# Tuning an antibody interface against NapD

NapD is a small chaperone associated with the maturation of periplasmic nitrate reductase. The target here comes from Sutterella, and its sequence may represent a single domain.

Target sequence: MNCSAVLVVARPGRLDAAAEAVAQVEGVFVHQRDEDHDRLICTIEAETEREEVARFNAVSRLEPVLDASLLSHYVGLDADE

The site combines a β-sheet surface with a neighboring helix, and it mixes hydrophobic side chains with charged ones. The binder is an antibody Fv.

Starting design: VH: QVQLVQSGAEVKKPGSSVKVSCKASGGSIYDLIVSWVRQAPGQGLEWMGWILASFDLTNYAQKFQGRVIITADESSNTAYMELNSLKSEDTAVYYCAKLIMGYGVYDDDDDDDDDDIWGQGTMVTVSS VL: DIVLTQTPLSLPVSLGDQASISCRSSQSVLFYEGNGGLHWYLQKPGQSPKLLIYKASNRASGVPDRFSGSGSGTDFTLKISRVEAEDLGVYFCSQYSSSPPLTFGAGTKLELK

Here is the predicted structure of the unmutated complex.
């Protein structure tokens, strides 16, 4: 299990739409919102690095999303441990 | 197009502190993750930390933990780096920058705003 | 922390030579496709660093095609096919692809013989 913490920048005035769109991407979860600056902090979880990057790219290309930036990245998180 | 303009050169004595400013124009400092990177004369680059001001988050390199404080002020659109307990080896050019972070650093060919943005650097000289 | 070791530290060349600079990381810098967050910068005297190559092999905007990057895992290479005077300076590799924070190589000075 791999996990990324990600800053999502929404288009001005589109924070609600961005939060909804981001939450529809599999493995992506909204954790914090900054309404004053149209920003979200999200996590992206995936089984493989390939899926993780694909989901990151999907988030960054959503219509209400201007940009996504990686804040931290954890590889090999395993619930069995 | 965002630009980062830093405060001027400083001369400090050992044991004192320095606070370097980094003013954004063409956009909000709160829209950026701002890193601080230093370079001693003739030496390589050394990352000190970053701030994500909109969420009041900072991350400091272990070497500087306890001596560095990175802050931002929305009303002046300025980030700051304060380095305490200065030593002669802290003599360096200090840069603020918006750096590529992670995979995406989005690589759409059309978007020059996704490139690095670097301030001009601030020389801090620590001498007795 | 991921340590980036560059070789050589000094690379004397004649104009028109091919140049090759190595960056080795203490841990894998892989994400997607094995070319993760390893980047290359050029710093000319008196200037801020300038991004040349991002994600191991992608040229930044405005960078001439004589610059190329390659590598994956722990071993990365920057090549200049035909060195020009404007290419002289110090080259750094960098990474921000894993926890913990961003690190830089010590630099390789490309200089005339």
């Amino acid at each position: 299990m791999n996990c990324s913490a990600v800053l999502v920048v929404a288009r001005p005035g589109r924070l609600d739409a961005a939060a909804e769109a981001v939450a529809q991407v599999e493995g992506v979860f909204v954790h914090q919102r900054d309404e004053d600056h149209d920003r979200l902090i999200c996590t992206i979880e995936a089984e493989t690095e390939r899926e993780e990057v694909a989901r990151f790219n999907a988030v960054s290309r959503l219509e209400p999303v201007l940009d996504a930036s990686l804040l931290s990245h954890y590889v090999g998180l395993d619930a069995d441990e | 197009q965002v630009q980062l303009v830093q405060s001027g050169a400083e001369v400090k004595k050992p044991g004192s502190s320095v606070k370097v400013s980094c003013k954004a124009s063409g956009g909000s400092i709160y829209d950026l993750i701002v890193s601080w990177v230093r370079q001693a004369p003739g030496q390589g680059l050394e990352w000190m930390g970053w701030i994500l001001a909109s969420f009041d988050l900072t991350n400091y390199a272990q070497k500087f933990q306890g001596r560095v404080i990175i802050t931002a002020d929305e009303s002046s659109n300025t980030a700051y780096m304060e380095l305490n307990s200065l030593k002669s080896e802290d003599t360096a050019v200090y840069y603020c920058a918006k750096l590529i972070m992670g995979y995406g650093v989005y690589d759409d060919d059309d978007d020059d705003d996704d490139d690095d943005i670097w301030g001009q650097g601030t020389m801090v000289t620590v001498s007795s | 922390d991921i340590v980036l070791t560059q070789t050589p530290l000094s690379l004397p060349v004649s104009l028109g030579d091919q140049a090759s600079i190595s960056c080795r990381s203490s841990q894998s810098v892989l994400f997607y496709e094995g070319n993760g967050g390893l980047h290359w910068y050029l710093q000319k005297p008196g200037q801020s660093p300038k991004l040349l190559i991002y994600k191991a092999s992608n040229r930044a905007s405005g960078v001439p095609d004589r610059f190329s990057g390659s590598g994956s895992g722990t071993d990365f290479t920057l090549k200049i096919s035909r060195v020009e005077a404007e290419d002289l300076g110090v080259y750094f590799c960098s990474q921000y692809s894993s926890s913990p924070p961003l690190t830089f190589g010590a630099g390789t000075k490309l200089e005339l013989k």

Binder residues carry H: for the heavy chain or L: for the light chain, and target residues have no prefix. Numbering is sequential along each chain. At the start, CDR-H2 lies against the sheet around Leu7, Ile41 and Leu71, while CDR-H3 and CDR-L1 reach the helix bearing Val53, Phe56 and Arg61.

All structures and outcomes here are computed, and none comes from a binding measurement. Each mutant is made from and compared with the best design so far, called the reference.

## 1. L:Ser98His

L:Ser98, in CDR-L3, only grazes His73. With histidine in its place, computed binding is essentially unchanged, and the starting design remains the reference. The imidazole comes near Leu70, Ser72 and His73 but packs firmly against none, so its extra size probably adds little.

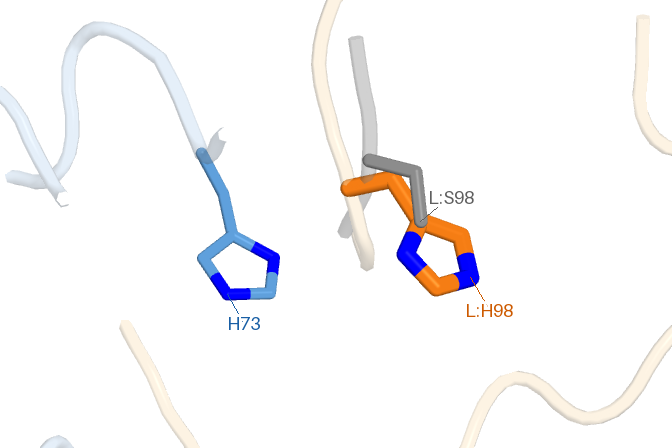
L:Ser98His near His73, with the old side chain gray, the new one orange and target residues blue. Each close-up shows one of several predicted models, with close polar atoms joined by dashes; the text counts only contacts that most of the models share.

## 2. H:Tyr103Val

H:Tyr103, in CDR-H3, hydrogen-bonds to Ser4 and packs against Val53 and Phe56. Valine is favored by the calculation, and this mutant becomes the reference.

The valine itself merely brushes Asp67, but the backbone of H:Gly104 now hydrogen-bonds to that residue. L:Tyr32 gains contact with Phe56 and H:Ser54 bonds to Arg39, while some contacts with His37 and Leu71 disappear. Removing the large ring may let the surrounding loops settle better.

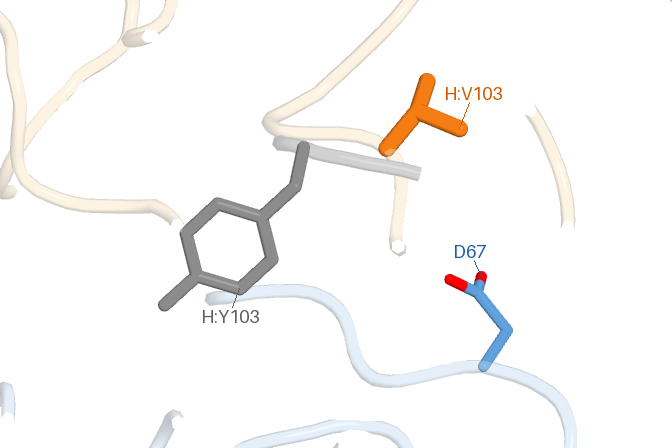
H:Tyr103Val beside Asp67, with the old binder laid onto the new pose.

## 3. H:Asp107Glu

H:Asp107, in CDR-H3, lies close to the like charge of Asp67. Lengthening it to glutamate makes no appreciable difference to the prediction, so aspartate stays. The glutamate has no steady target contact, suggesting that the nearby negative charge costs little.

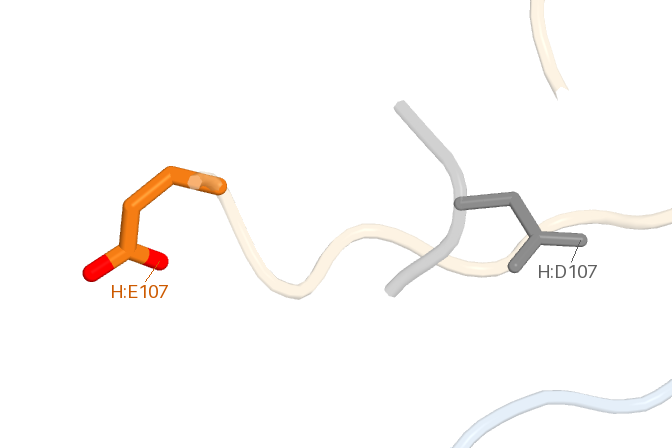
H:Asp107Glu, with the old binder laid onto the new pose and no target residue close enough to draw.

## 4. H:Tyr106Lys

The ring of H:Tyr106, also in CDR-H3, rests against Leu66. The lysine mutant comes out level in the prediction, and the reference is kept. Lysine finds no lasting partner, so the Leu66 contact alone appears dispensable in this design.

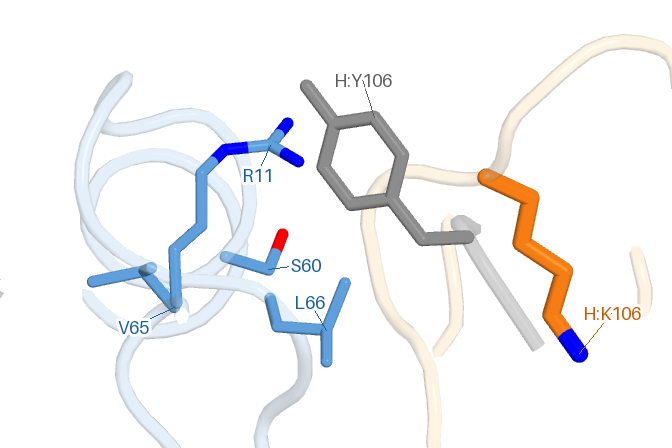
H:Tyr106Lys with Arg11, Ser60, Val65 and Leu66.

## 5. H:Leu57Pro and L:Phe31Asn

H:Leu57, in CDR-H2, packs against Ile41, and L:Phe31, in CDR-L1, covers Val53, Phe56 and Leu70. The double mutant is strongly disfavored by the calculation and is dropped.

No reliable binding arrangement emerges, so new contacts cannot be assigned. Proline restricts the backbone, and asparagine puts a small polar group where a ring covered a hydrophobic patch. Either could be responsible.

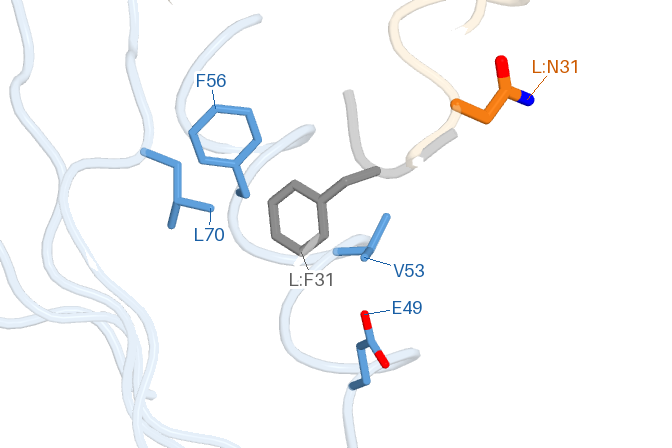
L:Phe31Asn with Glu49, Val53, Phe56 and Leu70, the mutant laid onto the earlier design's pose.

## 6. L:Gly37Leu and L:Ser98Phe

L:Gly37, in CDR-L1, makes no steady target contact, and L:Ser98 lies at the fringe of His73. Computed binding goes up, and both mutations enter the reference.

L:Phe98 packs against Glu49, Val53, Leu70 and His73, and the H:Gly102 backbone gains a hydrogen bond to Ser69. A nonpolar ring plausibly suits this partly hydrophobic surface better than serine or histidine. L:Leu37 stays off the target but could influence loop shape, so phenylalanine cannot take sole credit.

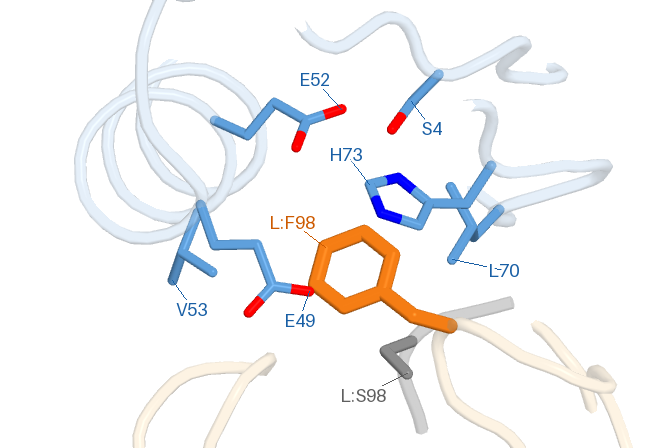
L:Ser98Phe with Ser4, Glu49, Glu52, Val53, Leu70 and His73.

## 7. H:Val103Tyr and L:Ser97Thr

H:Val103 now packs against Phe56 and Ala68, and its backbone hydrogen-bonds to Asp67 and the Ala68 backbone. L:Ser97, in CDR-L3, lightly touches Leu70. This mutant comes out far behind in the prediction and is set aside.

Threonine touches Leu70 just as lightly. Tyrosine packs against Phe56 and Leu70 but lacks valine's backbone bonds. Together with mutant 2, this suggests that the ring keeps the loop from seating against the strand, although threonine may contribute.

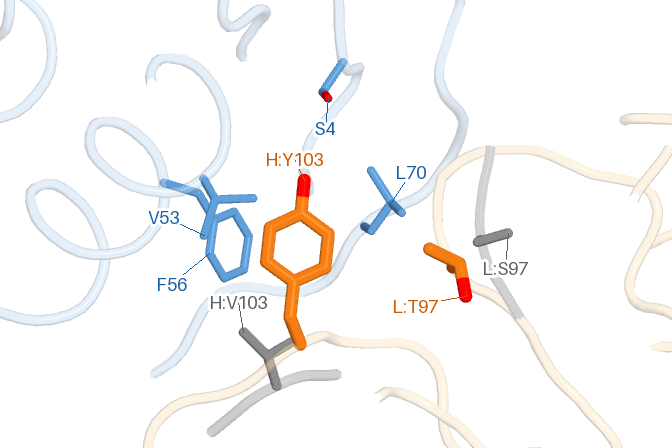
H:Val103Tyr and L:Ser97Thr with Ser4, Val53, Phe56 and Leu70, the old binder laid onto the new pose.

## 8. H:Ser54Phe and H:Val103Asp

H:Ser54, in CDR-H2, hydrogen-bonds to Arg39, while H:Val103 sits against Phe56 and Ala68. The pair is computed to be highly unfavorable, and the reference stands.

The mutant has no dependable pose. Phenylalanine lacks serine's hydroxyl, and aspartate would bring a charge into a nonpolar niche next to Asp67. Both are plausible liabilities, but their effects cannot be separated.

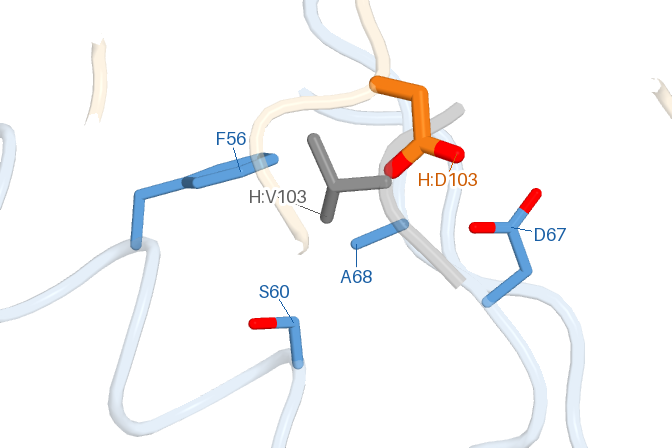
H:Val103Asp with Phe56, Ser60, Asp67 and Ala68.

## 9. H:Met101Tyr and H:Asp108Thr

Within CDR-H3, H:Met101 skims Ala68, Ser69 and Leu70, and H:Asp108 has no steady target contact. Computed binding goes down sharply, so neither mutation is kept.

Tyrosine makes no lasting contact, and threonine only brushes Asp67. The pose shifts, and the backbone bonds from H:Gly102 and H:Val103 to the strand vanish. One or both of the original residues may support the loop's shape.

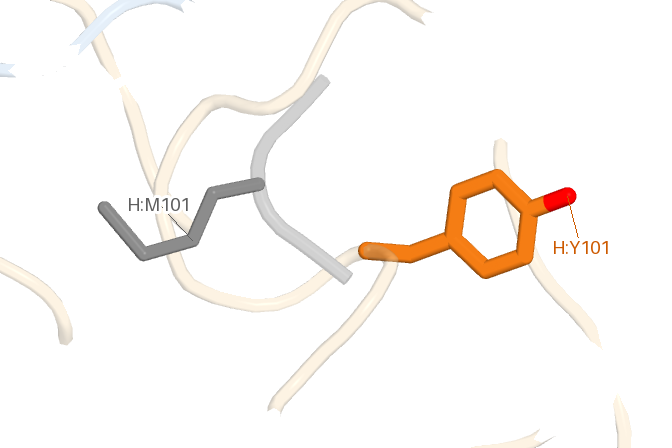
H:Met101Tyr, with the old binder laid onto the new pose and no target residue near enough to show.

## 10. H:Val105Tyr and H:Asp113His

Neither H:Val105 nor H:Asp113, both in CDR-H3, contacts the target consistently. The mutant comes out ahead in the prediction and becomes the reference.

Tyrosine just reaches Leu66, and histidine stays off the target, so contacts do not explain the gain. Removing a charge from this very acidic loop might help, but that is conjecture.

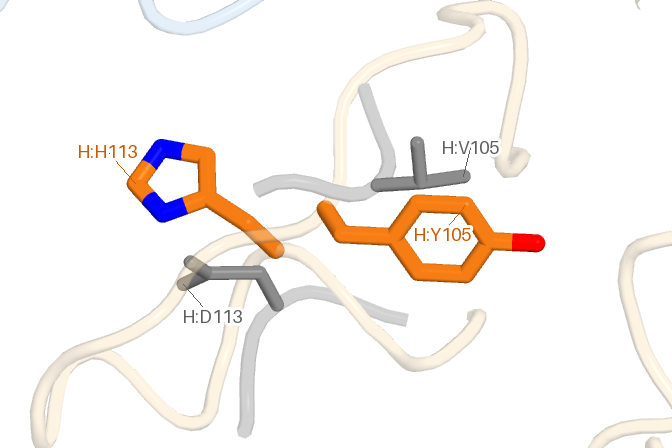
H:Val105Tyr and H:Asp113His, with no target residue close enough to draw.

## 11. H:Val103Met and H:Gly104Ser

H:Val103 occupies the niche by Phe56 and Ala68, and both it and H:Gly104 bond to Asp67 through their backbones. The calculation heavily disfavors this pair, leaving the reference unchanged.

Methionine keeps the Phe56 contact and the backbone bond to Ala68, but loses the Ala68 packing and the Asp67 bond. Serine does bond to Asp67, yet H:Ser54 loses Arg39 and H:Leu57 loses Ile41. Larger residues at this tight spot may unsettle the wider interface.

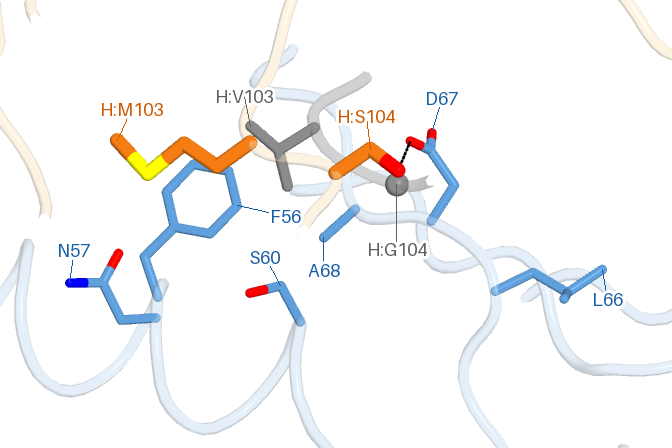
H:Val103Met and H:Gly104Ser with Phe56, Asn57, Ser60, Leu66, Asp67 and Ala68.

## 12. H:Val103Met and L:Leu30Ile

Here the mutation of H:Val103, beside Phe56 and Ala68, is paired with one at L:Leu30, a CDR-L1 residue that grazes Val53. The mutant falls far behind in the prediction and is discarded.

Isoleucine packs more fully against Val53. Methionine again loses the Ala68 packing and the Asp67 bond, and the bonds from H:Gly102 to Ser69 and H:Ser54 to Arg39 also go. The recurring losses point toward methionine without isolating it.

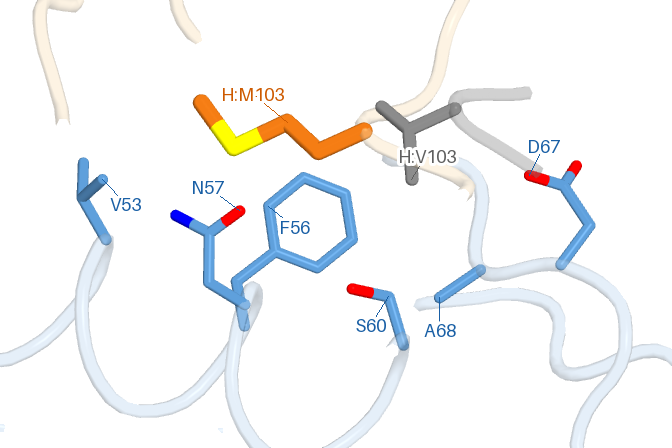
H:Val103Met with Val53, Phe56, Asn57, Ser60, Asp67 and Ala68.

## 13. H:Ser54Asp and H:Val103Met

H:Ser54 offers its hydroxyl to Arg39, and H:Val103 lies against Phe56 and the strand at Ala68. With both replaced, computed binding goes down steeply, and the reference is retained.

Aspartate forms a salt bridge with Arg39 but also approaches Asp34, which may offset the attraction. Methionine shows the same losses as before. Its poor showing with three different partners suggests that a long, flexible side chain fits this niche badly.

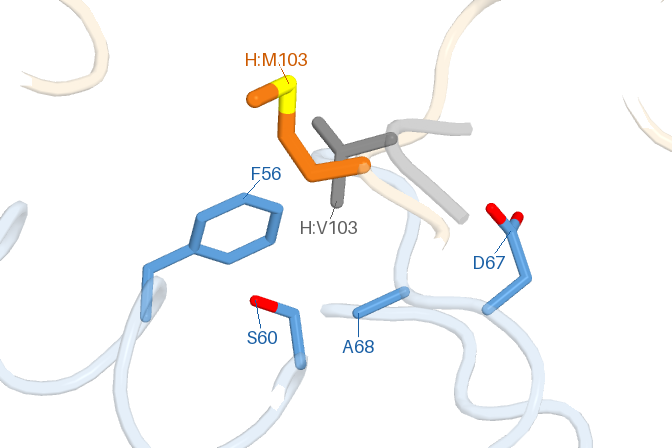
H:Val103Met with Phe56, Ser60, Asp67 and Ala68.

## 14. H:Tyr106Arg and L:Leu30Phe

In the present reference, H:Tyr106 packs against Leu66 and Asp67 and hydrogen-bonds to Asp67. L:Leu30 lies at the edge of Val53. The pair is computed to be unfavorable and is not adopted.

Arginine makes no steady contact, and phenylalanine only grazes Val53. Tyrosine has more contacts to lose than in mutant 4, which could explain why lysine was tolerated there, though L:Phe30 may share the cost.

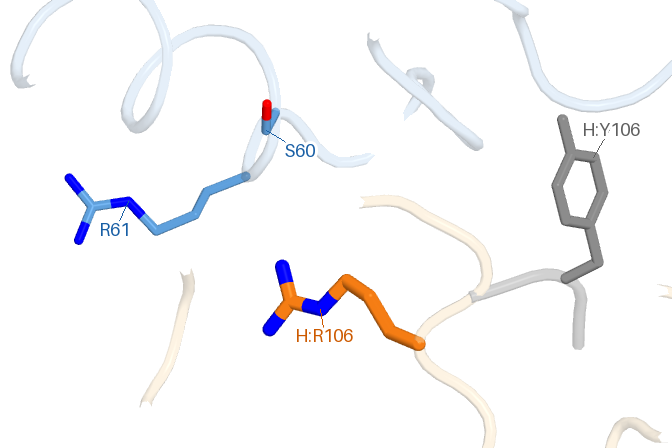
H:Tyr106Arg with Ser60 and Arg61, the old binder laid onto the new pose.

## 15. H:Gly104Asn and L:Ser99Glu

H:Gly104 bonds to Asp67 through its backbone, and L:Ser99, in CDR-L3, is in marginal contact with His73. This mutant is disfavored by a wide margin in the calculation, so the reference holds.

Glutamate remains peripheral. Asparagine only brushes Leu66 and Asp67 and loses the backbone bond, while H:Gly102 releases Ser69 and H:Val103 no longer packs against Ala68. As with mutant 11, the loop may need glycine's small size or backbone freedom, though neither mutant tests this alone.

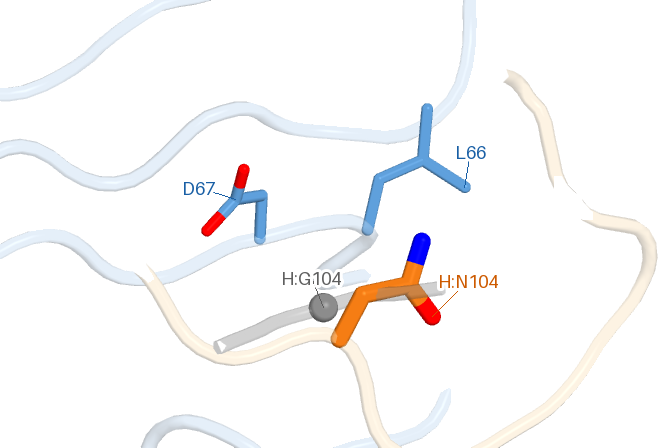
H:Gly104Asn with Leu66 and Asp67.

## 16. L:Glu33Asp

L:Glu33, in CDR-L1, packs against Arg61 and forms a salt bridge with it. Shortening it to aspartate is computed to be strongly unfavorable, and glutamate stays.

The salt bridge survives, but the packing against Arg61 is lost, as is that of H:Val103 against Ala68. Glutamate's extra methylene probably lets the charges pair without displacing the neighboring loops.

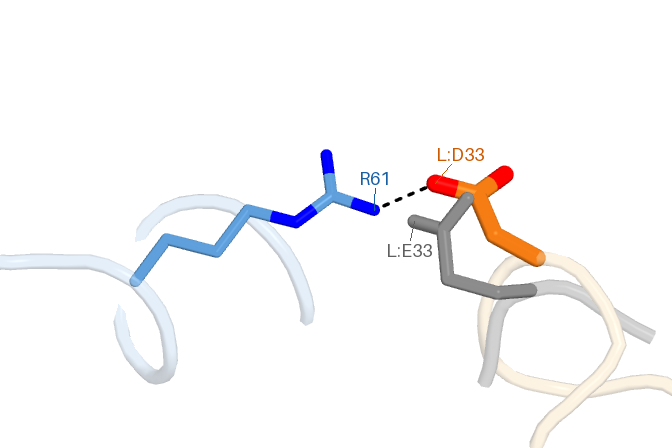
L:Glu33Asp with Arg61.

## The resulting design

The best design overall is mutant 10, which carries H:Tyr103Val, H:Val105Tyr, H:Asp113His, L:Gly37Leu and L:Ser98Phe. It comes out far ahead of the start in the prediction, although its modelled interface is only moderately certain.

Final design: VH: QVQLVQSGAEVKKPGSSVKVSCKASGGSIYDLIVSWVRQAPGQGLEWMGWILASFDLTNYAQKFQGRVIITADESSNTAYMELNSLKSEDTAVYYCAKLIMGVGYYDDDDDDHDDDIWGQGTMVTVSS VL: DIVLTQTPLSLPVSLGDQASISCRSSQSVLFYEGNGLLHWYLQKPGQSPKLLIYKASNRASGVPDRFSGSGSGTDFTLKISRVEAEDLGVYFCSQYSFSPPLTFGAGTKLELK

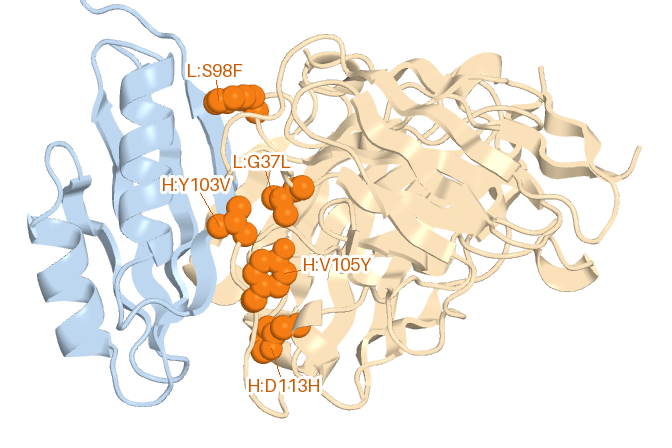
The final complex, with the target pale blue, the binder pale orange and side chains that differ from the start as orange spheres.

## What NapD wants from a binder

The predictions favor a CDR-H3 that lies close along the strand from Asp67 to Ser69 and hydrogen-bonds through its backbone. This goes with compact, nonpolar H:Val103 flanked by H:Gly102 and H:Gly104, with H:Tyr106 resting on Leu66 and Asp67.

Around this core, the favored model covers hydrophobic surfaces with rings and aliphatic side chains. L:Phe31, L:Tyr32 and L:Phe98 meet Val53, Phe56 and Leu70, while H:Trp50, H:Leu52, H:Phe55 and H:Leu57 cover Leu7, Ile41 and Leu71. The target's arginines take polar partners: H:Ser54 for Arg39, H:Asp107 for Arg11 and the full length of L:Glu33 for Arg61.

The predictions argue against shortening L:Glu33 or enlarging H:Val103. Less certainly, because the mutations come in pairs, they discourage a charge at H:103, a side chain at H:104 and the loss of hydrophobic cover at H:57 or L:31. A new contact seems to offer little if it comes at the expense of the loop's fit against the strand.